The target, a Rap1a immunity protein domain-containing protein from Rhodobacterales, offers a largely helical site where glutamates and arginines lie among tyrosines and small nonpolar residues. A binder has to cover the nonpolar surface while leaving buried polar groups with partners. All structures and outcomes here are computational predictions, plausible but not measured in any experiment.

Target sequence: MAVTGLAICPQVSLAEGFTGKDFSAWPVESQDSFIQTSVTMAGVVLTQLQPEKSTCIDKWYIGEGRRAERDAYIRETIIAYSNFHPSGTLLAILVEACGSLK

Starting nanobody sequence: QVQLVESGGGLVQAGDSLTLSCAASGRTISNYHMGWFRQHPGKEREFVASIGSVTGRTYYADSVKGRFTISRDDVKNMVYLQMNSLKPEDTAVYYCAAIPLPRRYGGGRLYDYWGQGTQVTVSS

Predicted starting complex, target first:
């Protein structure tokens, strides 16, 4: 997560957040665990708030036997957005797959 | 918008090798997660291999690991699937896929782009 500086000190904090670059340095098992846990948490949270989005996420991520390919896609996308927080990148993926989470 | 055209399929014997090609046009593939899928008659498409746009890292279904190799050439706008030690179980229509990186601020659905497919038939 990039933290934009305050008005008095506008310099972007370049090294303070967890980024795709940091994620890319993790063992593959840790990358996989992060992805699985994050998608699962999004689904759990949405079960009470927007259950149709939770159903869509399950179908997109687990359905049609594409789980392994989704893991690869999510991993590679997080790495491609190396200066952004991996949770933010993952959220962008889910929003584009299943629509806005309001 | 990217268009994908697969080629290189055909009839081969078990144990043979075959190279599939995927020619992309309309846009460069440099920002796309590229992949190969296959579809057996009466079944849903299944994942075969993919390759990352930035890292070039490759991913394979367990059934093809060690036999198939995916590669990309972003200058030629091409993706390849080298298939070695082919088995009758590899008989399928093979599809090239391009999956774009998401927009950071939303505004649309992810749209997988697919070719029309190329038939690979492996006889025993």
């Amino acid at each position: 997560m990039a933290v934009t500086g305050l008005a008095i000190c506008p310099q972007v904090s370049l090294a303070e957040g967890f980024t795709g670059k940091d994620f890319s340095a993790w063992p593959v098992e840790s990358q996989d665990s992060f992805i699985q846990t994050s998608v699962t948490m999004a689904g759990v949270v949405l079960t009470q708030l927007q259950p149709e989005k939770s159903t869509c996420i399950d179908k997109w991520y687990i359905g049609e036997g594409r789980r392994a390919e989704r893991d690869a896609y999510i991993r590679e996308t997080i790495i491609a957005y190396s200066n952004f927080h991996p949770s933010g990148t993952l959220l962008a993926i889910l929003v584009e797959a299943c629509g806005s989470l309001k | 918008q990217v268009q994908l055209v697969e080629s290189g399929g055909g009839l081969v014997q078990a144990g043979d090798s075959l190279t599939l090609s995927c020619a992309a046009s309309g846009r460069t593939i440099s920002n796309y997660h590229m992949g190969w899928f296959r579809q057996h008659p009466g079944k849903e498409r299944e994942f075969v291999a993919s390759i990352g746009s930035v890292t070039g890292r490759t991913y394979y279904a367990d059934s093809v690991k060690g036999r198939f190799t995916i590669s990309r050439d972003d200058v030629k706008n091409m993706v390849y699937l080298q298939m070695n030690s082919l088995k009758p179980e590899d008989t399928a229509v093979y599809y090239c896929a391009a999956i774009p990186l998401p927009r950071r601020y939303g505004g649309g659905r992810l749209y997988d782009y697919w070719g029309q497919g190329t038939q690979v038939t492996v006889s025993s």

Numbering is sequential along each chain, with no antibody scheme. All substitutions are in the nanobody, and each variant is compared with the working design, the best so far.

Problem: What happens with H33Y in CDR1 and Y59F in CDR2?

Solution: The variant is far inferior by the score. H33 lies against the target's A72, Y73 and E76, while Y59 hydrogen-bonds to E76, which phenylalanine's side chain cannot do. The model finds no reliable binding mode, so neither substitution can be singled out.

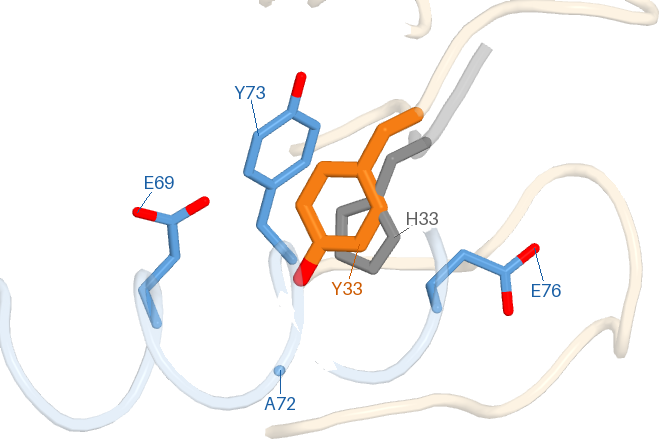
H33Y, with the old side chain gray, the new one orange, and target residues E69, A72, Y73 and E76 blue. The close-ups each come from a single predicted structure, whose polar contacts are dashed; the description keeps to bonds found in a majority of the models.

Problem: How do T55S and R57F in CDR2 fare with R104Y in CDR3?

Solution: They give a much poorer predicted binder with no dependable pose. T55 hydrogen-bonds to the target's E76, R57 forms a salt bridge with it, and R104 rests on Y81 and F84. Removing a charge partner for E76 may contribute.

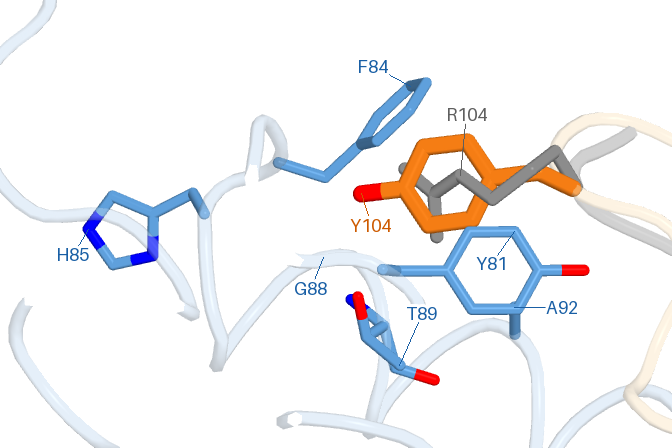
R104Y with target residues including Y81, F84 and G88.

Problem: What does P102L do alone in CDR3?

Solution: It is inferior by the score. Leucine keeps proline's contacts with the target's T77, Y81, I93 and E96, and adds A92 and a backbone hydrogen bond to Y73. However, the binder's R57 loses its salt bridge to E76, and R103 its backbone bond to E96. Local gains apparently cost polar contacts elsewhere.

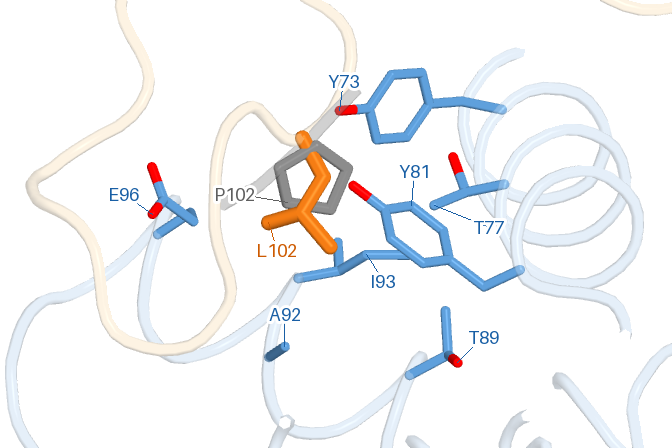
P102L with target residues including T77, Y81, I93 and E96.

Problem: What follows from G52R in CDR2 with L101F and D112N in CDR3?

Solution: Predicted binding is far poorer, and the placement is uncertain. Arginine adds bulk near the target's E76, phenylalanine enlarges a residue lying on T77 and A80, and asparagine removes the charge that pairs with R66. Any of these could be responsible.

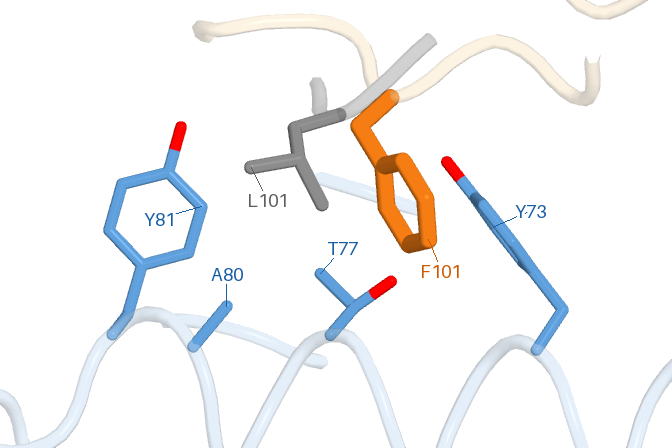
L101F, laid onto the earlier pose, with target residues Y73, T77, A80 and Y81.

Problem: How does CDR3 respond to L101P and R103Q?

Solution: The variant is a better predicted binder and becomes the working design. P101 gives up leucine's packing on the target's T77 and A80. Q103 keeps the backbone bond to E96 and now also packs against it, while the binder's L110 reaches A97. Proline may steady the loop, though the two effects cannot be separated.

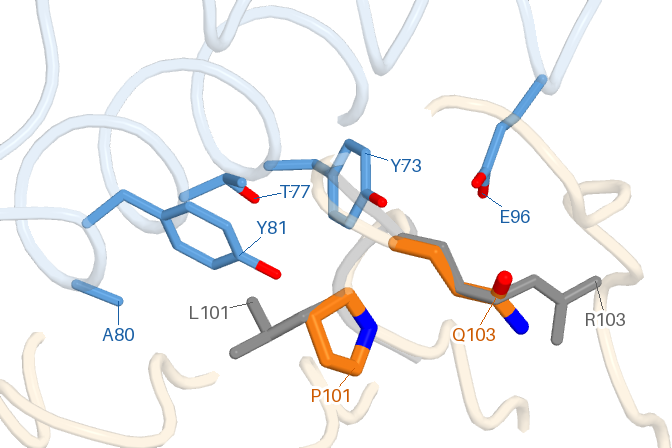
L101P and R103Q with target residues including T77, A80 and E96.

Problem: What comes of P102D and G106D, both in CDR3?

Solution: By the score this variant is far inferior, and it has no convincing pose. P102 sits on the target's T77, A92, I93 and E96, and G106 skims V95 and E96. The new carboxylates may be repelled by E96 or costly to bury.

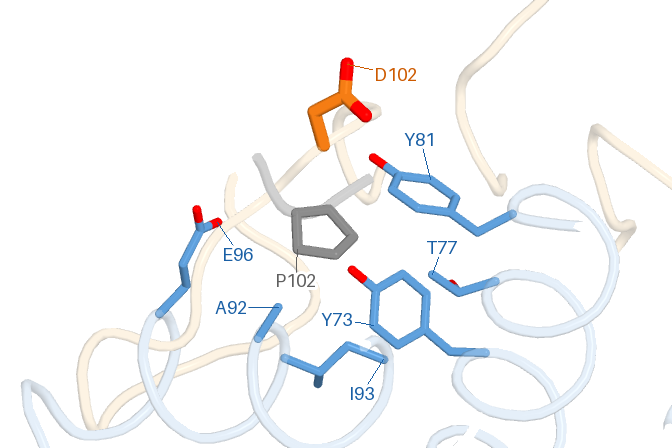
P102D, laid onto the earlier pose, with target residues including A92, I93 and E96.

Problem: What is the effect of I99V, G108E and R109F in CDR3?

Solution: The result is a much poorer predicted binder. Valine still meets the target's Y73, but E108 loses glycine's backbone bond to E96, and F109, like arginine, only grazes the target. Backbone bonds from the binder's P102 to Y81 and L110 to E96 also vanish, suggesting a displaced loop.

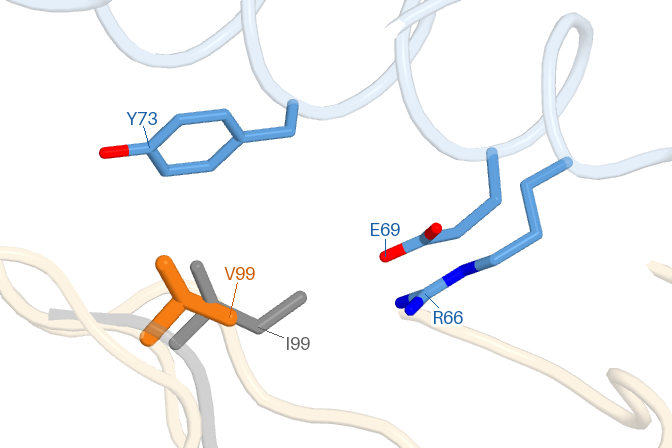
I99V with target residues R66, E69 and Y73.

Problem: What if P102L is combined with Q103R, the starting residue at that position?

Solution: The combination is far inferior by the score. Leucine adds packing on the target's Y81, but R103 loses glutamine's hold on E96. The binder's R57 again loses its salt bridge to E76, so that loss accompanies leucine in both settings.

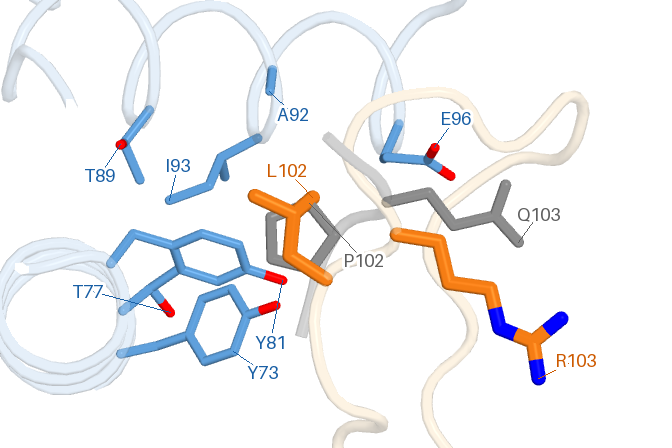
P102L and Q103R with target residues including Y81, I93 and E96.

Problem: How do H33Y, S50G and R109S, one in each CDR, work together?

Solution: They make a far poorer predicted binder. Y33 covers the same target residues as histidine, and the other two positions had little contact to lose. Despite new contacts with the target's Y81 and A92, the backbone bonds from the binder's P102 to Y81 and L110 to E96 break. CDR3 appears to shift, for no clear local reason.

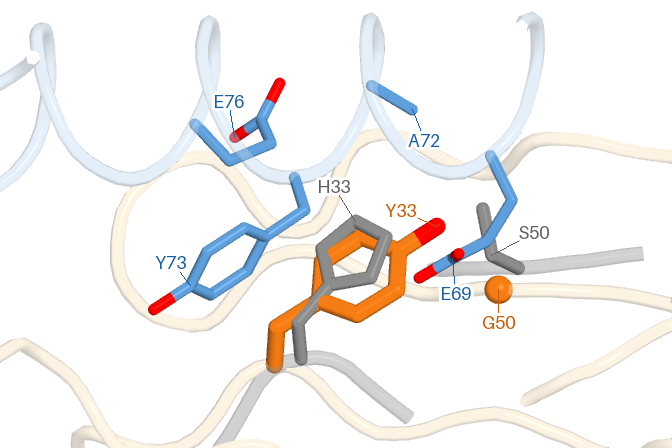
H33Y and S50G with target residues E69, A72, Y73 and E76.

Problem: What do H33F in CDR1 and I99G in CDR3 produce?

Solution: The variant is greatly inferior by the score and cannot be placed reliably. Both original residues lean on the target's Y73. Glycine removes one supporting side chain, and phenylalanine puts a nonpolar ring near E76; either may matter.

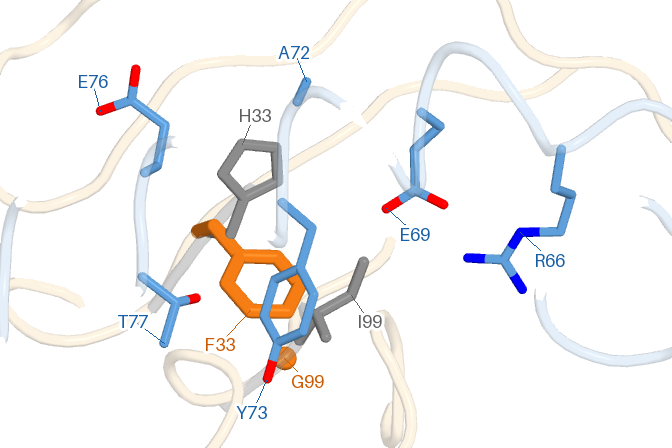
H33F and I99G, laid onto the earlier pose, with target residues including Y73 and E76.

Problem: What happens with Y59P in CDR2 and P102I and R104G in CDR3?

Solution: The variant is superior by the score, and all three are carried forward. P59 gives up tyrosine's hydrogen bond to the target's E76 and rests on A68 and A72. I102 packs on T77, Y81, I93 and E96, its backbone bonding to Y73 instead of Y81. G104 trades arginine's packing on Y81 and F84 for a backbone bond to E96. The binder's framework residues R45 and F47 newly engage E64, suggesting that the whole nanobody settles differently.

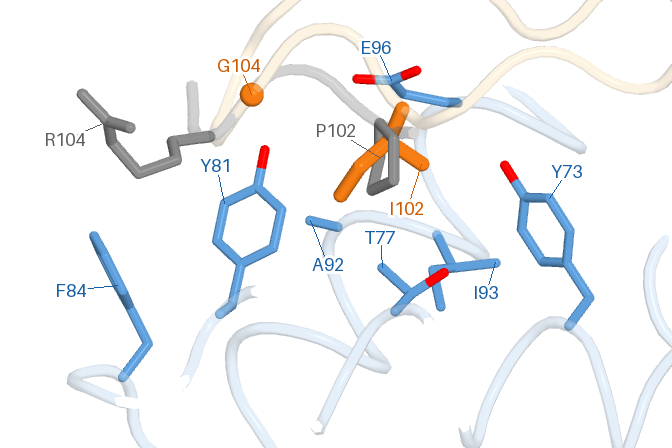
P102I and R104G with target residues including Y73, Y81, I93 and E96.

Problem: What does S53R do alone in CDR2?

Solution: It gives a better predicted binder, the new working design. Arginine retains serine's backbone bond to the target's E76 and adds packing and a salt bridge. The binder's H33 now hydrogen-bonds to E76, while T55 lets go. Supplying this glutamate with a positive partner plausibly explains the gain.

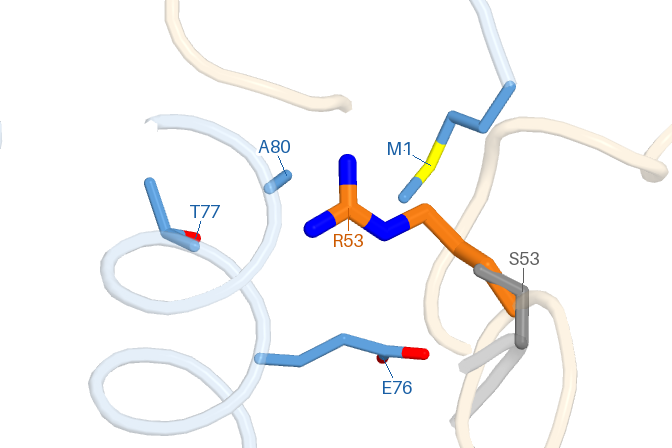
S53R with target residues M1, E76, T77 and A80.

Problem: How does R109E in CDR3 fare?

Solution: It is far inferior by the score, with no trustworthy pose. In the working design, R109 hydrogen-bonds to the backbone of the target's E96. Glutamate cannot donate that bond and brings like charge near E96, both likely penalties.

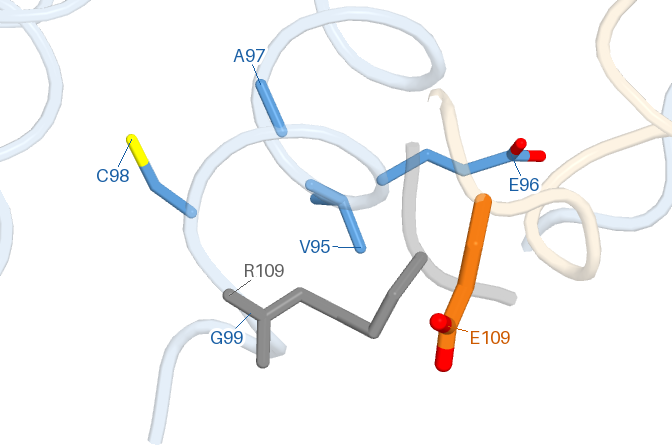
R109E, laid onto the earlier pose, with target residues including V95, E96 and A97.

Problem: What results from I102V, R109Q and L110V in CDR3?

Solution: Predicted binding is much poorer. Q109 keeps the bond to the target's E96 backbone and gains contacts, but V102 no longer reaches I93 or E96. V110 loses leucine's packing on Y73, E96 and A97, along with its backbone bond. The valines may be too short for this surface.

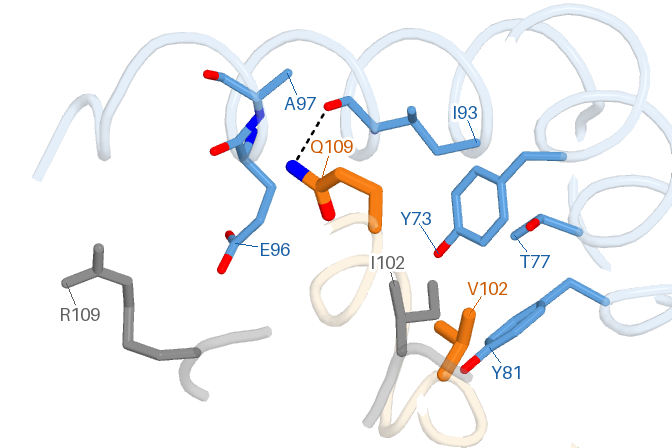
I102V and R109Q, with the old binder laid onto the new pose, and target residues including Y73, I93 and E96.

Problem: What about G104R and R109A in CDR3?

Solution: This is a far poorer predicted binder whose pose is unresolved. G104 and R109 both hydrogen-bond to the target's E96, and alanine cannot replace arginine's side-chain bond. Earlier working designs accommodated R104, so it is not unsuitable in every setting.

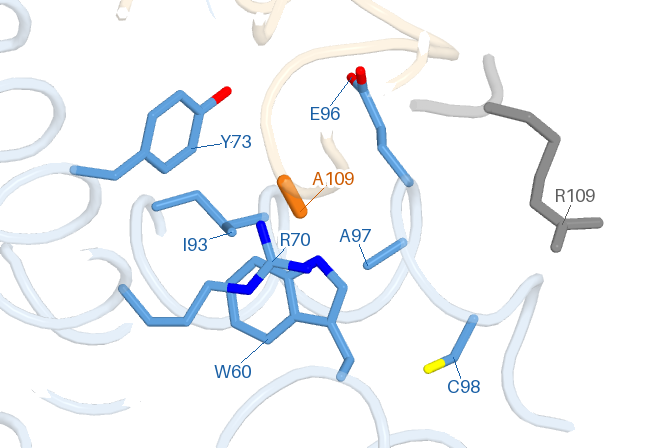
R109A, laid onto the earlier pose, with target residues including Y73, E96 and A97.

Problem: What does P100M do in CDR3?

Solution: By the score it is far inferior, and no firm pose emerges. P100 bonds to the target's Y73 through its backbone, which methionine could also do. The contacts therefore leave the result unexplained, though proline may hold the loop in shape.

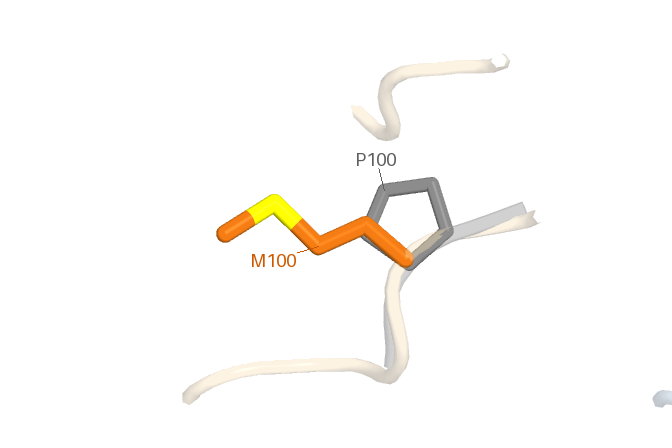
P100M, with no target residue close enough to be drawn.

Problem: How do H33F and I99G fare in the present working design?

Solution: The pair again yields a much poorer predicted binder without a reliable pose. H33 now hydrogen-bonds to the target's E76, which phenylalanine cannot do, and glycine again removes packing on Y73. Their shares remain unknown.

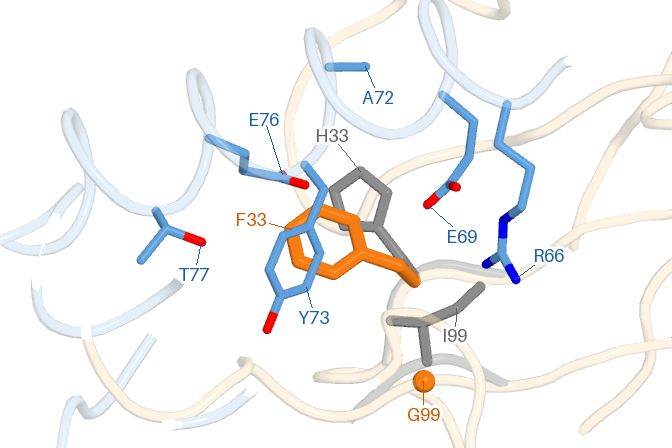
H33F and I99G, laid onto the earlier pose, with target residues including A72, Y73 and E76.

The best design carries S53R, Y59P, L101P, P102I, R103Q and R104G. It is far superior to the start by the score, and its interface is predicted with confidence.

Final sequence: QVQLVESGGGLVQAGDSLTLSCAASGRTISNYHMGWFRQHPGKEREFVASIGRVTGRTPYADSVKGRFTISRDDVKNMVYLQMNSLKPEDTAVYYCAAIPPIQGYGGGRLYDYWGQGTQVTVSS

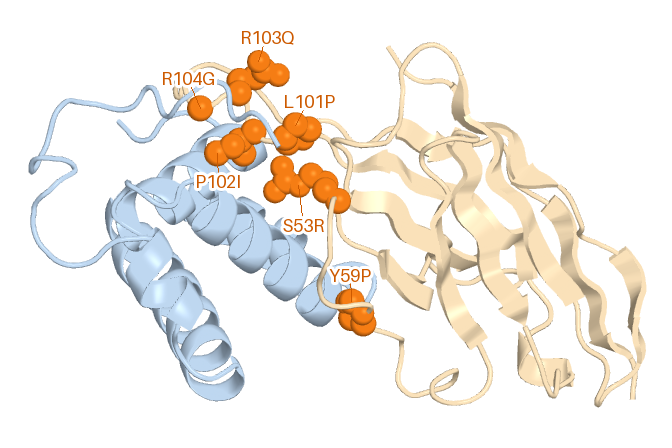
The final complex, with the target pale blue, the binder pale orange, and side chains that differ from the start as orange spheres.

The predictions favor a binder that engages the target's Y73, E76 and E96 together. For E76, they favor arginine at binder position 53 and histidine at 33. Y73 and the nearby T77, Y81, I93 and A97 are covered by the binder's aliphatic I99, I102 and L110, with proline at 100 possibly shaping the loop. E96 takes hydrogen bonds from Q103, G104, R109 and L110, mostly through the binder's backbone. At the edge, the binder's R45, R57 and D112 pair with the target's E64, D32 and R66.

The predictions disfavor glutamate at binder position 109, methionine at 100 and leucine at 102. On evidence from combined substitutions only, they also argue against other acids near the target's E96, larger aromatic rings at binder position 33, and shorter side chains at 99, 102 and 110.